Researcher: The target is a thioesterase domain-containing protein from Pseudomonadota: MKADEINQFLKQAFSGGQPPVVEAADGQTARCRIAYHPHQIRPGGTLSGPTMMALADTAAYALVLSAIGFQPLAVTTNLSIHFMRKPKPKDLIADVRMMKLGKSLAVMDVAIHSDGEEDLVAHSVVTYSIPPQSHGEQTGAA

The starting antibody Fv, with heavy (HC) and light (LC) chains each numbered sequentially, is: VH: QVQLVQSGAEVKKPGASVKVSCKASGYTLTGYYLHWVRQAPGQGLEWMGYIRSEYGVTKYNEKFRGKATMTSDTSASTAYMELSSLRSDDTAVYYCARNEPGDLAFAYWGQGTTVTVSS VL: DIVMTQSPSTLSASVGDRVTITCKASQDIFDVLAWYQQKPGKAPKLLISDADDLQSGVPSRFSGSGSGTEFTLTISSLQPDDFATYFCQQLFNMTGTFGQGTKLEIK

This is the structural model for those sequences.
Amino acid sequence: MKADEINQFLKQAFSGGQPPVVEAADGQTARCRIAYHPHQIRPGGTLSGPTMMALADTAAYALVLSAIGFQPLAVTTNLSIHFMRKPKPKDLIADVRMMKLGKSLAVMDVAIHSDGEEDLVAHSVVTYSIPPQSHGEQTGAA
Amino acid sequence: QVQLVQSGAEVKKPGASVKVSCKASGYTLTGYYLHWVRQAPGQGLEWMGYIRSEYGVTKYNEKFRGKATMTSDTSASTAYMELSSLRSDDTAVYYCARNEPGDLAFAYWGQGTTVTVSS
Amino acid sequence: DIVMTQSPSTLSASVGDRVTITCKASQDIFDVLAWYQQKPGKAPKLLISDADDLQSGVPSRFSGSGSGTEFTLTISSLQPDDFATYFCQQLFNMTGTFGQGTKLEIK
């Protein structure tokens, strides 16, 4: 799937807010952005750990969709995250790279930084399970 | 071509430390996970942990937490593994290894570094 | 921690024999399992990734199977070059745990 198709699907699937925006996706890498909003800040005055975990997960899912096409049943089986630096009051960027695309698992390396900054605020490894595809069919689910 | 070249054999006394190097060529050290593996004489392979040098992220097998320290010098394309407070049961061959692109399995191995700890 | 239990510890066989080595994981690792061959004084050599994906340059007499918690390495017709020690490794969650090894010896 291309970035625009992924964004449209995420908007439909994402209940209760705005999903991260996919800026690029080519099946090997992806880039996602989540906009800075002051009310996303937890005690301590910066963007929250839960927000960065959600960004990592959604960005990894976007890469899966760009690599294998429409697969709404792919699910996160593991997410590990290392928080390295305090984010700046800017958008968060997730750069994702495919480390393994196997028959049943995708493993991805996610680097999160504040927009315009080279130093990471977090690093994550995200694993998605990929269910067996139905031969010759897609459900066409909306 | 991906190559991992390790430092030479070391003989140390108990209580000393040793730092094993692993020089990478044919790829950017910062782009990959580099693993360390131990093999005691006549024994199996033990995964020690990895370093993601670009981000400074490490993960250790609990058995080696506090014993091993993994670092890197990206300008020299070299990873290091340091063992502290050496004991005779730290005598082993130590390997660095890296995954194949698109896979997690260790397709590339250093030649190994023998560390001998004796009185 | 994921524990890998490999069996048998030692296997004696003759050239031309079919041999099977098994590896059991303490939890579901899907297909994220590798097999290695090691000869004395040498670094391990990757044979199979993702349970059944034969590496380039590895003879077709080697095969892998299994998923979830149980995996096998099969050598369909042993050759002299195959006498070595074999290790399985799980790579689920990036933790790289090895089985104990199987030494394949000439009978």
């Amino acid at each position: 799937m291309k970035a625009d198709e992924i964004n449209q699907f995420l908007k439909q699937a994402f209940s209760g807010g705005q999903p991260p925006v996919v800026e690029a996706a080519d099946g090997q890498t992806a880039r996602c952005r989540i906009a800075y909003h002051p009310h996303q800040i937890r005690p301590g005055g910066t963007l929250s750990g839960p927000t960065m975990m959600a960004l990592a997960d959604t960005a990894a899912y976007a890469l899966v969709l760009s690599a294998i096409g429409f697969q709404p049943l792919a699910v996160t089986t593991n997410l590990s995250i290392h928080f390295m630096r305090k984010p700046k009051p800017k958008d968060l960027i997730a750069d994702v790279r495919m480390m393994k695309l196997g028959k049943s698992l995708a493993v991805m390396d996610v680097a999160i930084h504040s927009d315009g900054e080279e130093d990471l605020v977090a690093h994550s490894v995200v694993t998605y399970s990929i269910p067996p595809q139905s031969h010759g069919e897609q459900t066409g689910a909306a | 071509q991906v190559q991992l070249v390790q430092s030479g054999a070391e003989v140390k006394k108990p209580g000393a430390s040793v730092k094993v190097s692993c020089k990478a060529s044919g790829y950017t050290l910062t782009g990959y996970y580099l693993h360390w593996v131990r093999q005691a004489p006549g024994q199996g392979l033990e995964w020690m942990g990895y370093i993601r040098s670009e981000y400074g992220v490490t993960k250790y097998n609990e058995k080696f937490r506090g014993k091993a320290t993994m670092t890197s010098d990206t300008s020299a394309s070299t990873a290091y593994m340091e063992l502290s407070s050496l004991r005779s049961d730290d005598t082993a061959v130590y390997y660095c290894a890296r995954n194949e692109p698109g896979d997690l399995a260790f397709a590339y191995w250093g030649q190994g570094t023998t560390v001998t700890v004796s009185s | 921690d994921i524990v890998m239990t490999q069996s048998p510890s030692t296997l004696s066989a003759s050239v031309g024999d079919r041999v099977t080595i098994t590896c059991k994981a303490s939890q579901d690792i899907f297909d994220v399992l590798a097999w290695y061959q090691q000869k004395p004084g040498k670094a391990p050599k990757l044979l199979i990734s993702d349970a059944d994906d034969l590496q380039s340059g590895v003879p077709s007499r080697f095969s892998g199977s299994g998923s979830g918690t149980e995996f096998t390495l099969t050598i369909s017709s042993l050759q002299p070059d195959d006498f070595a020690t074999y290790f399985c490794q799980q790579l689920f969650n990036m933790t790289g745990t090895f089985g104990q090894g199987t030494k394949l010896e000439i009978k």

Modeller: Every structure and effect on binding here comes from computation, not experiment.

Researcher: What happens with HC G31K and R52L?

Modeller: This mutant outperforms the start in silico and becomes the best design so far. HC Leu52 gives up a salt bridge to target Asp109 but removes a positive charge beside target Arg97, probably relieving repulsion. HC Lys31 makes a backbone hydrogen bond with that arginine, and LC Asp31 gains a salt bridge to target Lys100.

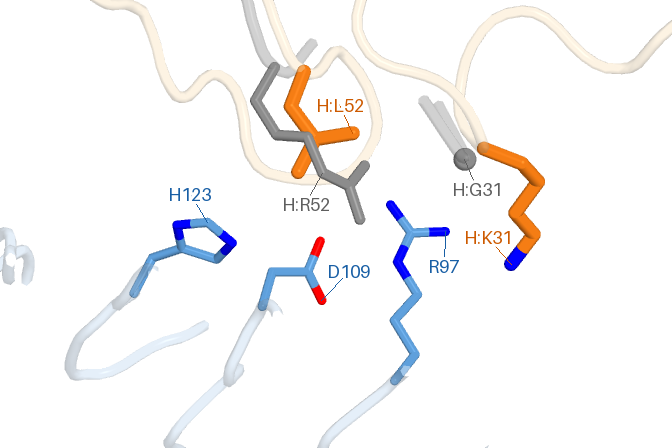
HC R52L and G31K near target Arg97, Asp109 and His123, with old side chains gray, new ones orange and target residues blue. In every panel, a dashed line is a polar contact in that particular model; the discussion ignores those that don't recur across predictions.

Researcher: Building on that, what about HC Y33F and Y50R?

Modeller: The mutant ranks lower, so neither is kept. HC Phe33 still rests against target Met99 but lacks the hydroxyl to hydrogen-bond with Asp109, a plausible cost. HC position 50 only grazes target Val125 either way.

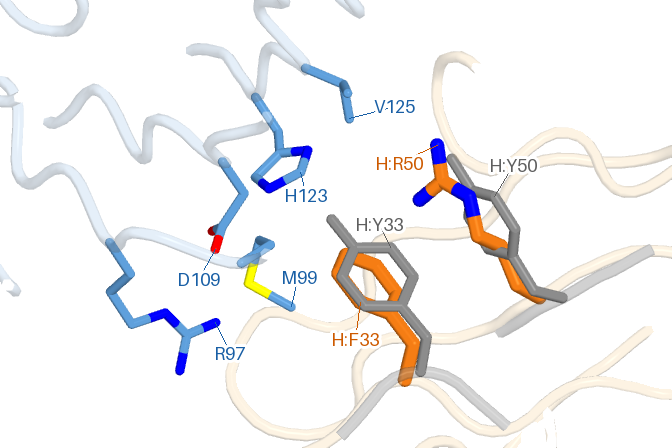
HC Y33F and Y50R with target Arg97, Met99, Asp109, His123 and Val125.

Researcher: And LC F30W, D31E and D50R?

Modeller: The modelled interaction gets much weaker, with no reliable placement of the antibody. Previously, LC Phe30 lay against target Leu105 and Ser129, while both aspartates paired with target Lys100. Arginine may repel that lysine, though the swaps cannot be separated.

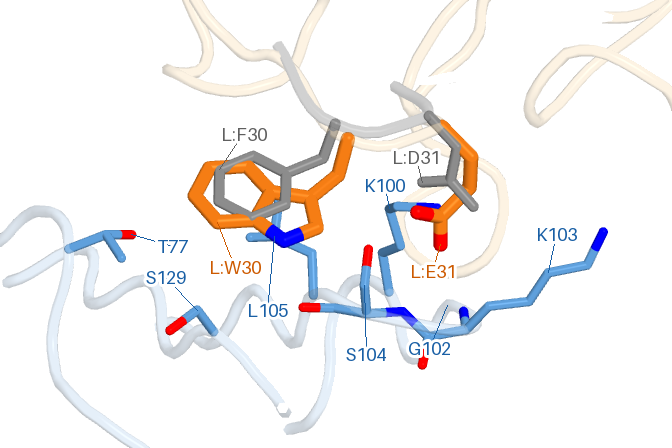
LC F30W and D31E overlaid on the earlier pose, near target Lys100, Leu105 and Ser129.

Researcher: How do HC K31E, D103G and A105S fare?

Modeller: They rank about level and are not adopted. HC positions 31 and 103 keep their hydrogen bonds to target Arg97 and Met99, respectively. These involve backbone atoms, which may explain the tolerance. HC position 105 still makes no lasting contact.

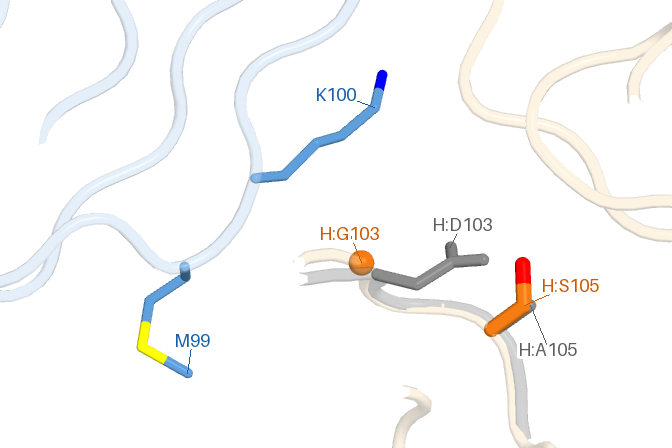
HC D103G and A105S beside target Met99 and Lys100.

Researcher: What about HC L104V with LC M94N?

Modeller: That pair underperforms badly in silico. Both original side chains touch target Val107, and neither the shorter valine nor the polar asparagine does. Losing this hydrophobic cover from both chains at once may be the cause. LC Asp31 also loses its bridge to target Lys100.

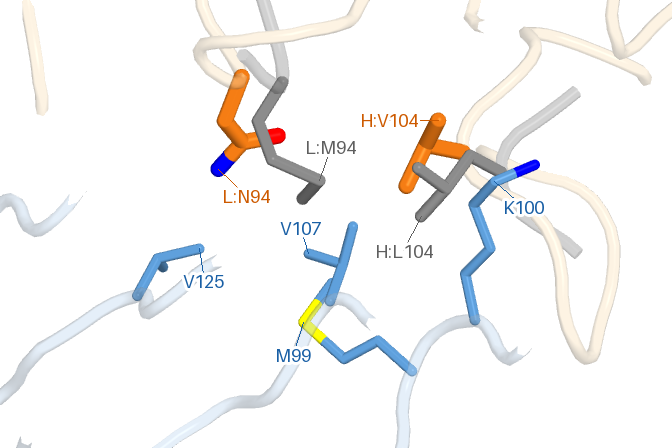
HC L104V and LC M94N with target Met99, Lys100, Val107 and Val125.

Researcher: And HC Y55F and L104I with LC F30I?

Modeller: This mutant ranks far lower. HC Phe55 loses target His123, HC Ile104 loses target Val107, and LC Ile30 merely brushes target Leu105 and Ser129, where the ring sat snugly. The combined loss of packing probably matters.

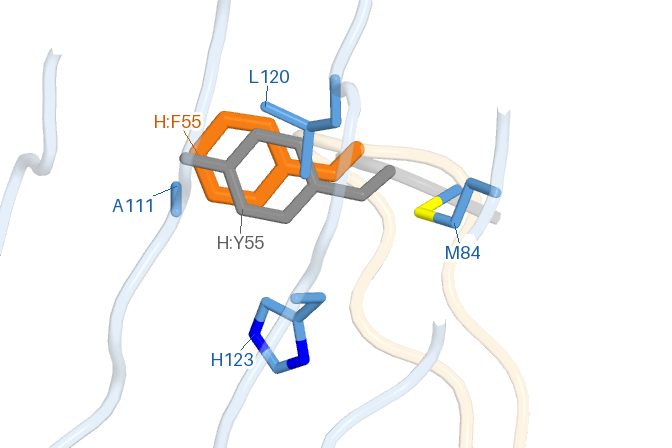
HC Y55F among target Met84, Ala111, Leu120 and His123.

Researcher: What comes of HC G102A with LC V32L and D50L?

Modeller: The modelled interaction is far weaker, and its geometry is uncertain. All three original residues lie by target Lys100. Leucine cannot replace the LC Asp50 salt bridge, and the added bulk might crowd the lysine.

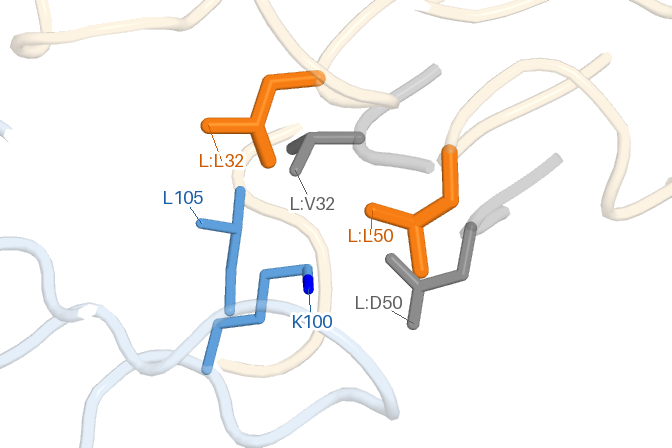
LC V32L and D50L near target Lys100 and Leu105.

Researcher: And HC L52F and G102A with LC D50N?

Modeller: The mutant underperforms heavily in silico, leaving no trustworthy structure to inspect. HC Leu52 and Gly102 made only glancing contacts. Asparagine keeps roughly the shape of LC Asp50 without its charge, hinting that target Lys100 needs an acid there, although the HC swaps could contribute.

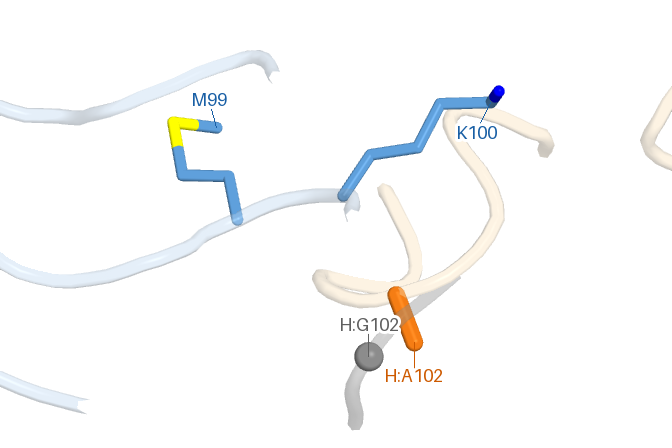
HC G102A beside target Met99 and Lys100.

Researcher: How about HC Y55F and V57I with LC V32D?

Modeller: The ranking hardly moves, so the best design so far stands. HC Phe55 retains target Ala111, Leu120 and His123, and HC Ile57 retains target Met84 and His123. LC Asp32 adds a salt bridge to target Lys100 without net benefit, perhaps because that lysine already has acidic partners.

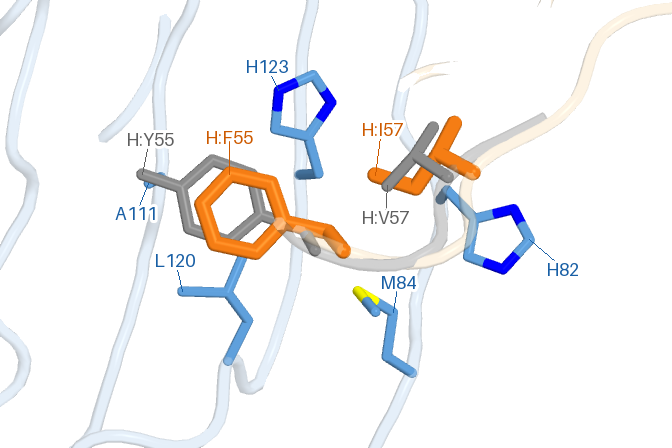
HC Y55F and V57I with target His82, Met84, Ala111, Leu120 and His123.

Researcher: What do HC G102D and L104V with LC F92H do?

Modeller: They perform about the same in silico and are left out. HC Asp102 only skims the target, and HC Val104 again loses target Val107. Gains may compensate: LC His92 keeps target Leu105 and adds a backbone hydrogen bond to Thr127, while HC Asp103 replaces LC Asp31 in pairing with target Lys100.

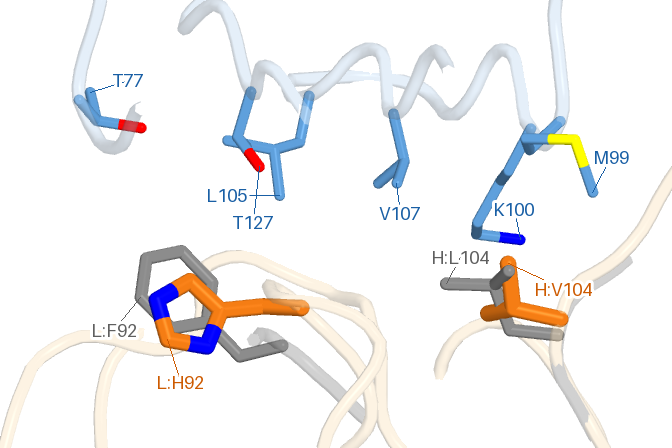
LC F92H and HC L104V near target Lys100, Leu105, Val107 and Thr127.

Researcher: And HC K31G and Y55F with LC Q55E?

Modeller: The modelled interaction is essentially unchanged, and none is retained. HC Gly31 loses the hydrogen bond to target Arg97, HC Phe55 slips off target His123, and LC position 55 stays unengaged. Tolerating glycine again suggests that HC R52L supplied most of the first gain.

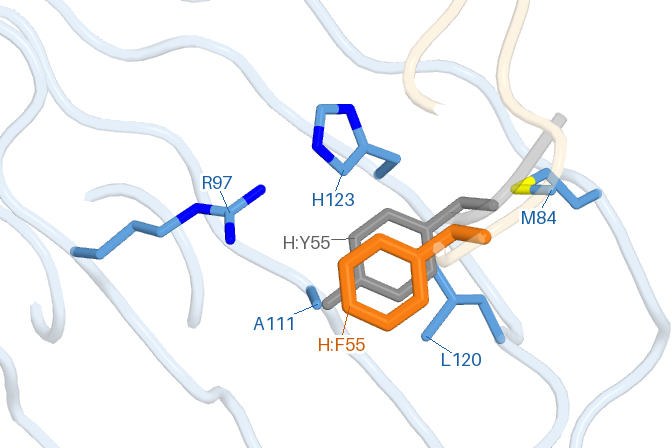
HC Y55F with target Met84, Arg97, Ala111, Leu120 and His123.

Researcher: What about HC Y33W and Y55F?

Modeller: This mutant ranks lower. HC Trp33 lies against target Met99, Asp109 and Val125 but forfeits the Asp109 hydrogen bond. LC Asp31 and Met94 also lose target Lys100 and Val107, respectively. HC Phe55 preserves its contacts, making tryptophan the likelier cause.

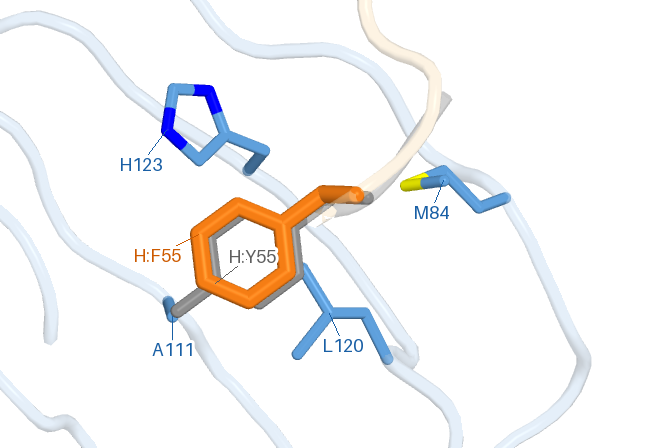
HC Y55F beside target Met84, Ala111, Leu120 and His123.

Researcher: How do HC L29F, T30A and Y32F compare?

Modeller: The modelled interaction gets stronger, making this the best design so far. None of these positions steadily touches the target, before or after. Hydrogen bonds appear from HC Tyr33 to target His123 and from LC Asn93 to target Asn78, so the effect may be indirect, through loop shape.

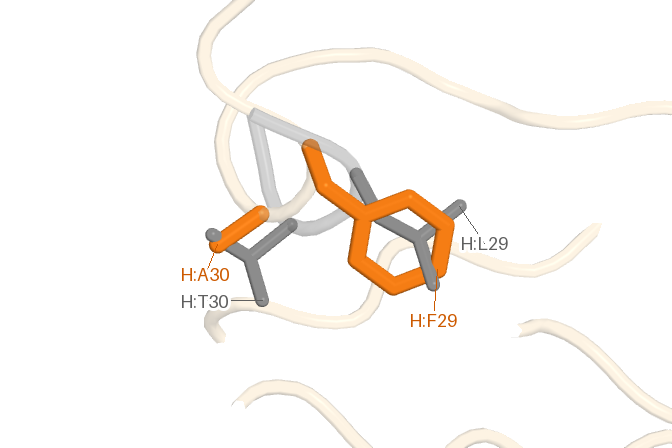
HC L29F and T30A, with no target residue close enough to show.

Researcher: From there, what about HC K31R and Y55R with LC D50Y?

Modeller: That ranks far lower, with no dependable binding arrangement. Tyrosine removes the LC Asp50 charge facing target Lys100. Arginine at HC position 55 may also suit target Ala111 and Leu120 poorly, as these nonpolar residues previously supported an aromatic ring.

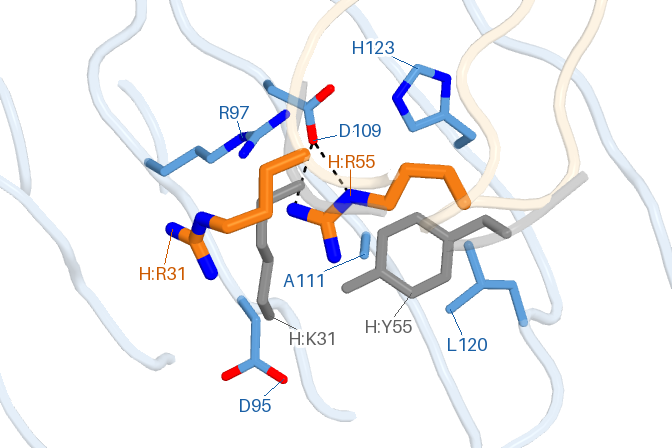
HC Y55R and K31R near target Arg97, Ala111, Leu120 and His123.

Researcher: And HC N99P, P101E and D103E?

Modeller: This mutant ranks higher, and all three swaps stay. The longer HC Glu103 forms a salt bridge with target Lys100, replacing a backbone hydrogen bond to Met99. Meanwhile, LC Asp31 loses that lysine and HC Leu104 loses target Met99. HC positions 99 and 101 remain without stable contacts but might shape the loop, so no single swap earns the credit.

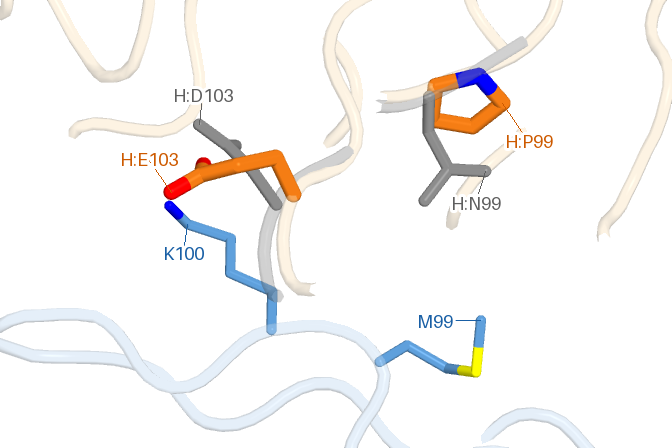
HC D103E and N99P beside target Met99 and Lys100.

Researcher: Which design is best overall?

Modeller: The one carrying HC L29F, T30A, G31K, Y32F, R52L, N99P, P101E and D103E. It far outperforms the start in silico, with a confidently predicted interface: VH: QVQLVQSGAEVKKPGASVKVSCKASGYTFAKFYLHWVRQAPGQGLEWMGYILSEYGVTKYNEKFRGKATMTSDTSASTAYMELSSLRSDDTAVYYCARPEEGELAFAYWGQGTTVTVSS VL: DIVMTQSPSTLSASVGDRVTITCKASQDIFDVLAWYQQKPGKAPKLLISDADDLQSGVPSRFSGSGSGTEFTLTISSLQPDDFATYFCQQLFNMTGTFGQGTKLEIK

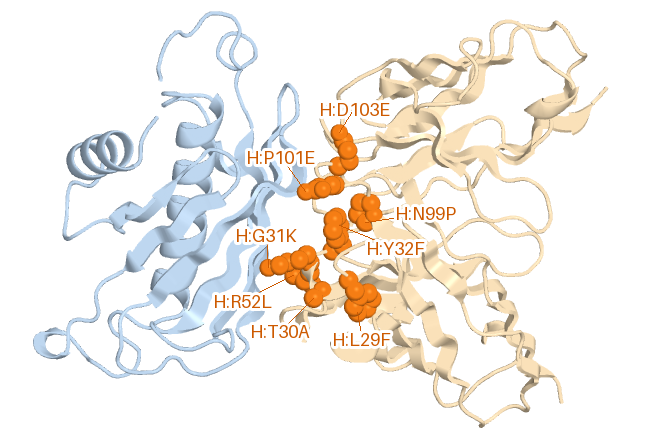
The final complex, with the target pale blue, the binder pale orange and changed side chains as orange spheres.

Researcher: What does this target want from a binder?

Modeller: The predictions favor acids facing its lysines: LC Asp50 and HC Glu103 at target Lys100, and LC Asp52 at target Lys103. They favor tyrosine at HC position 33, hydrogen-bonding to target Asp109 and His123.

Packing supplies the rest. HC Leu104 and LC Met94 cover target Val107, while rings at LC positions 30 and 92 meet target Leu105. An aromatic at HC position 55 suits target Ala111 and Leu120, and valine or isoleucine at HC position 57 suits target Met84 and His123.

The predictions argue against arginine at HC position 52, beside target Arg97, and against stripping several hydrophobic contacts together. Above all, they favor keeping LC Asp50: every mutant replacing it ranks far lower, though each carries other swaps too.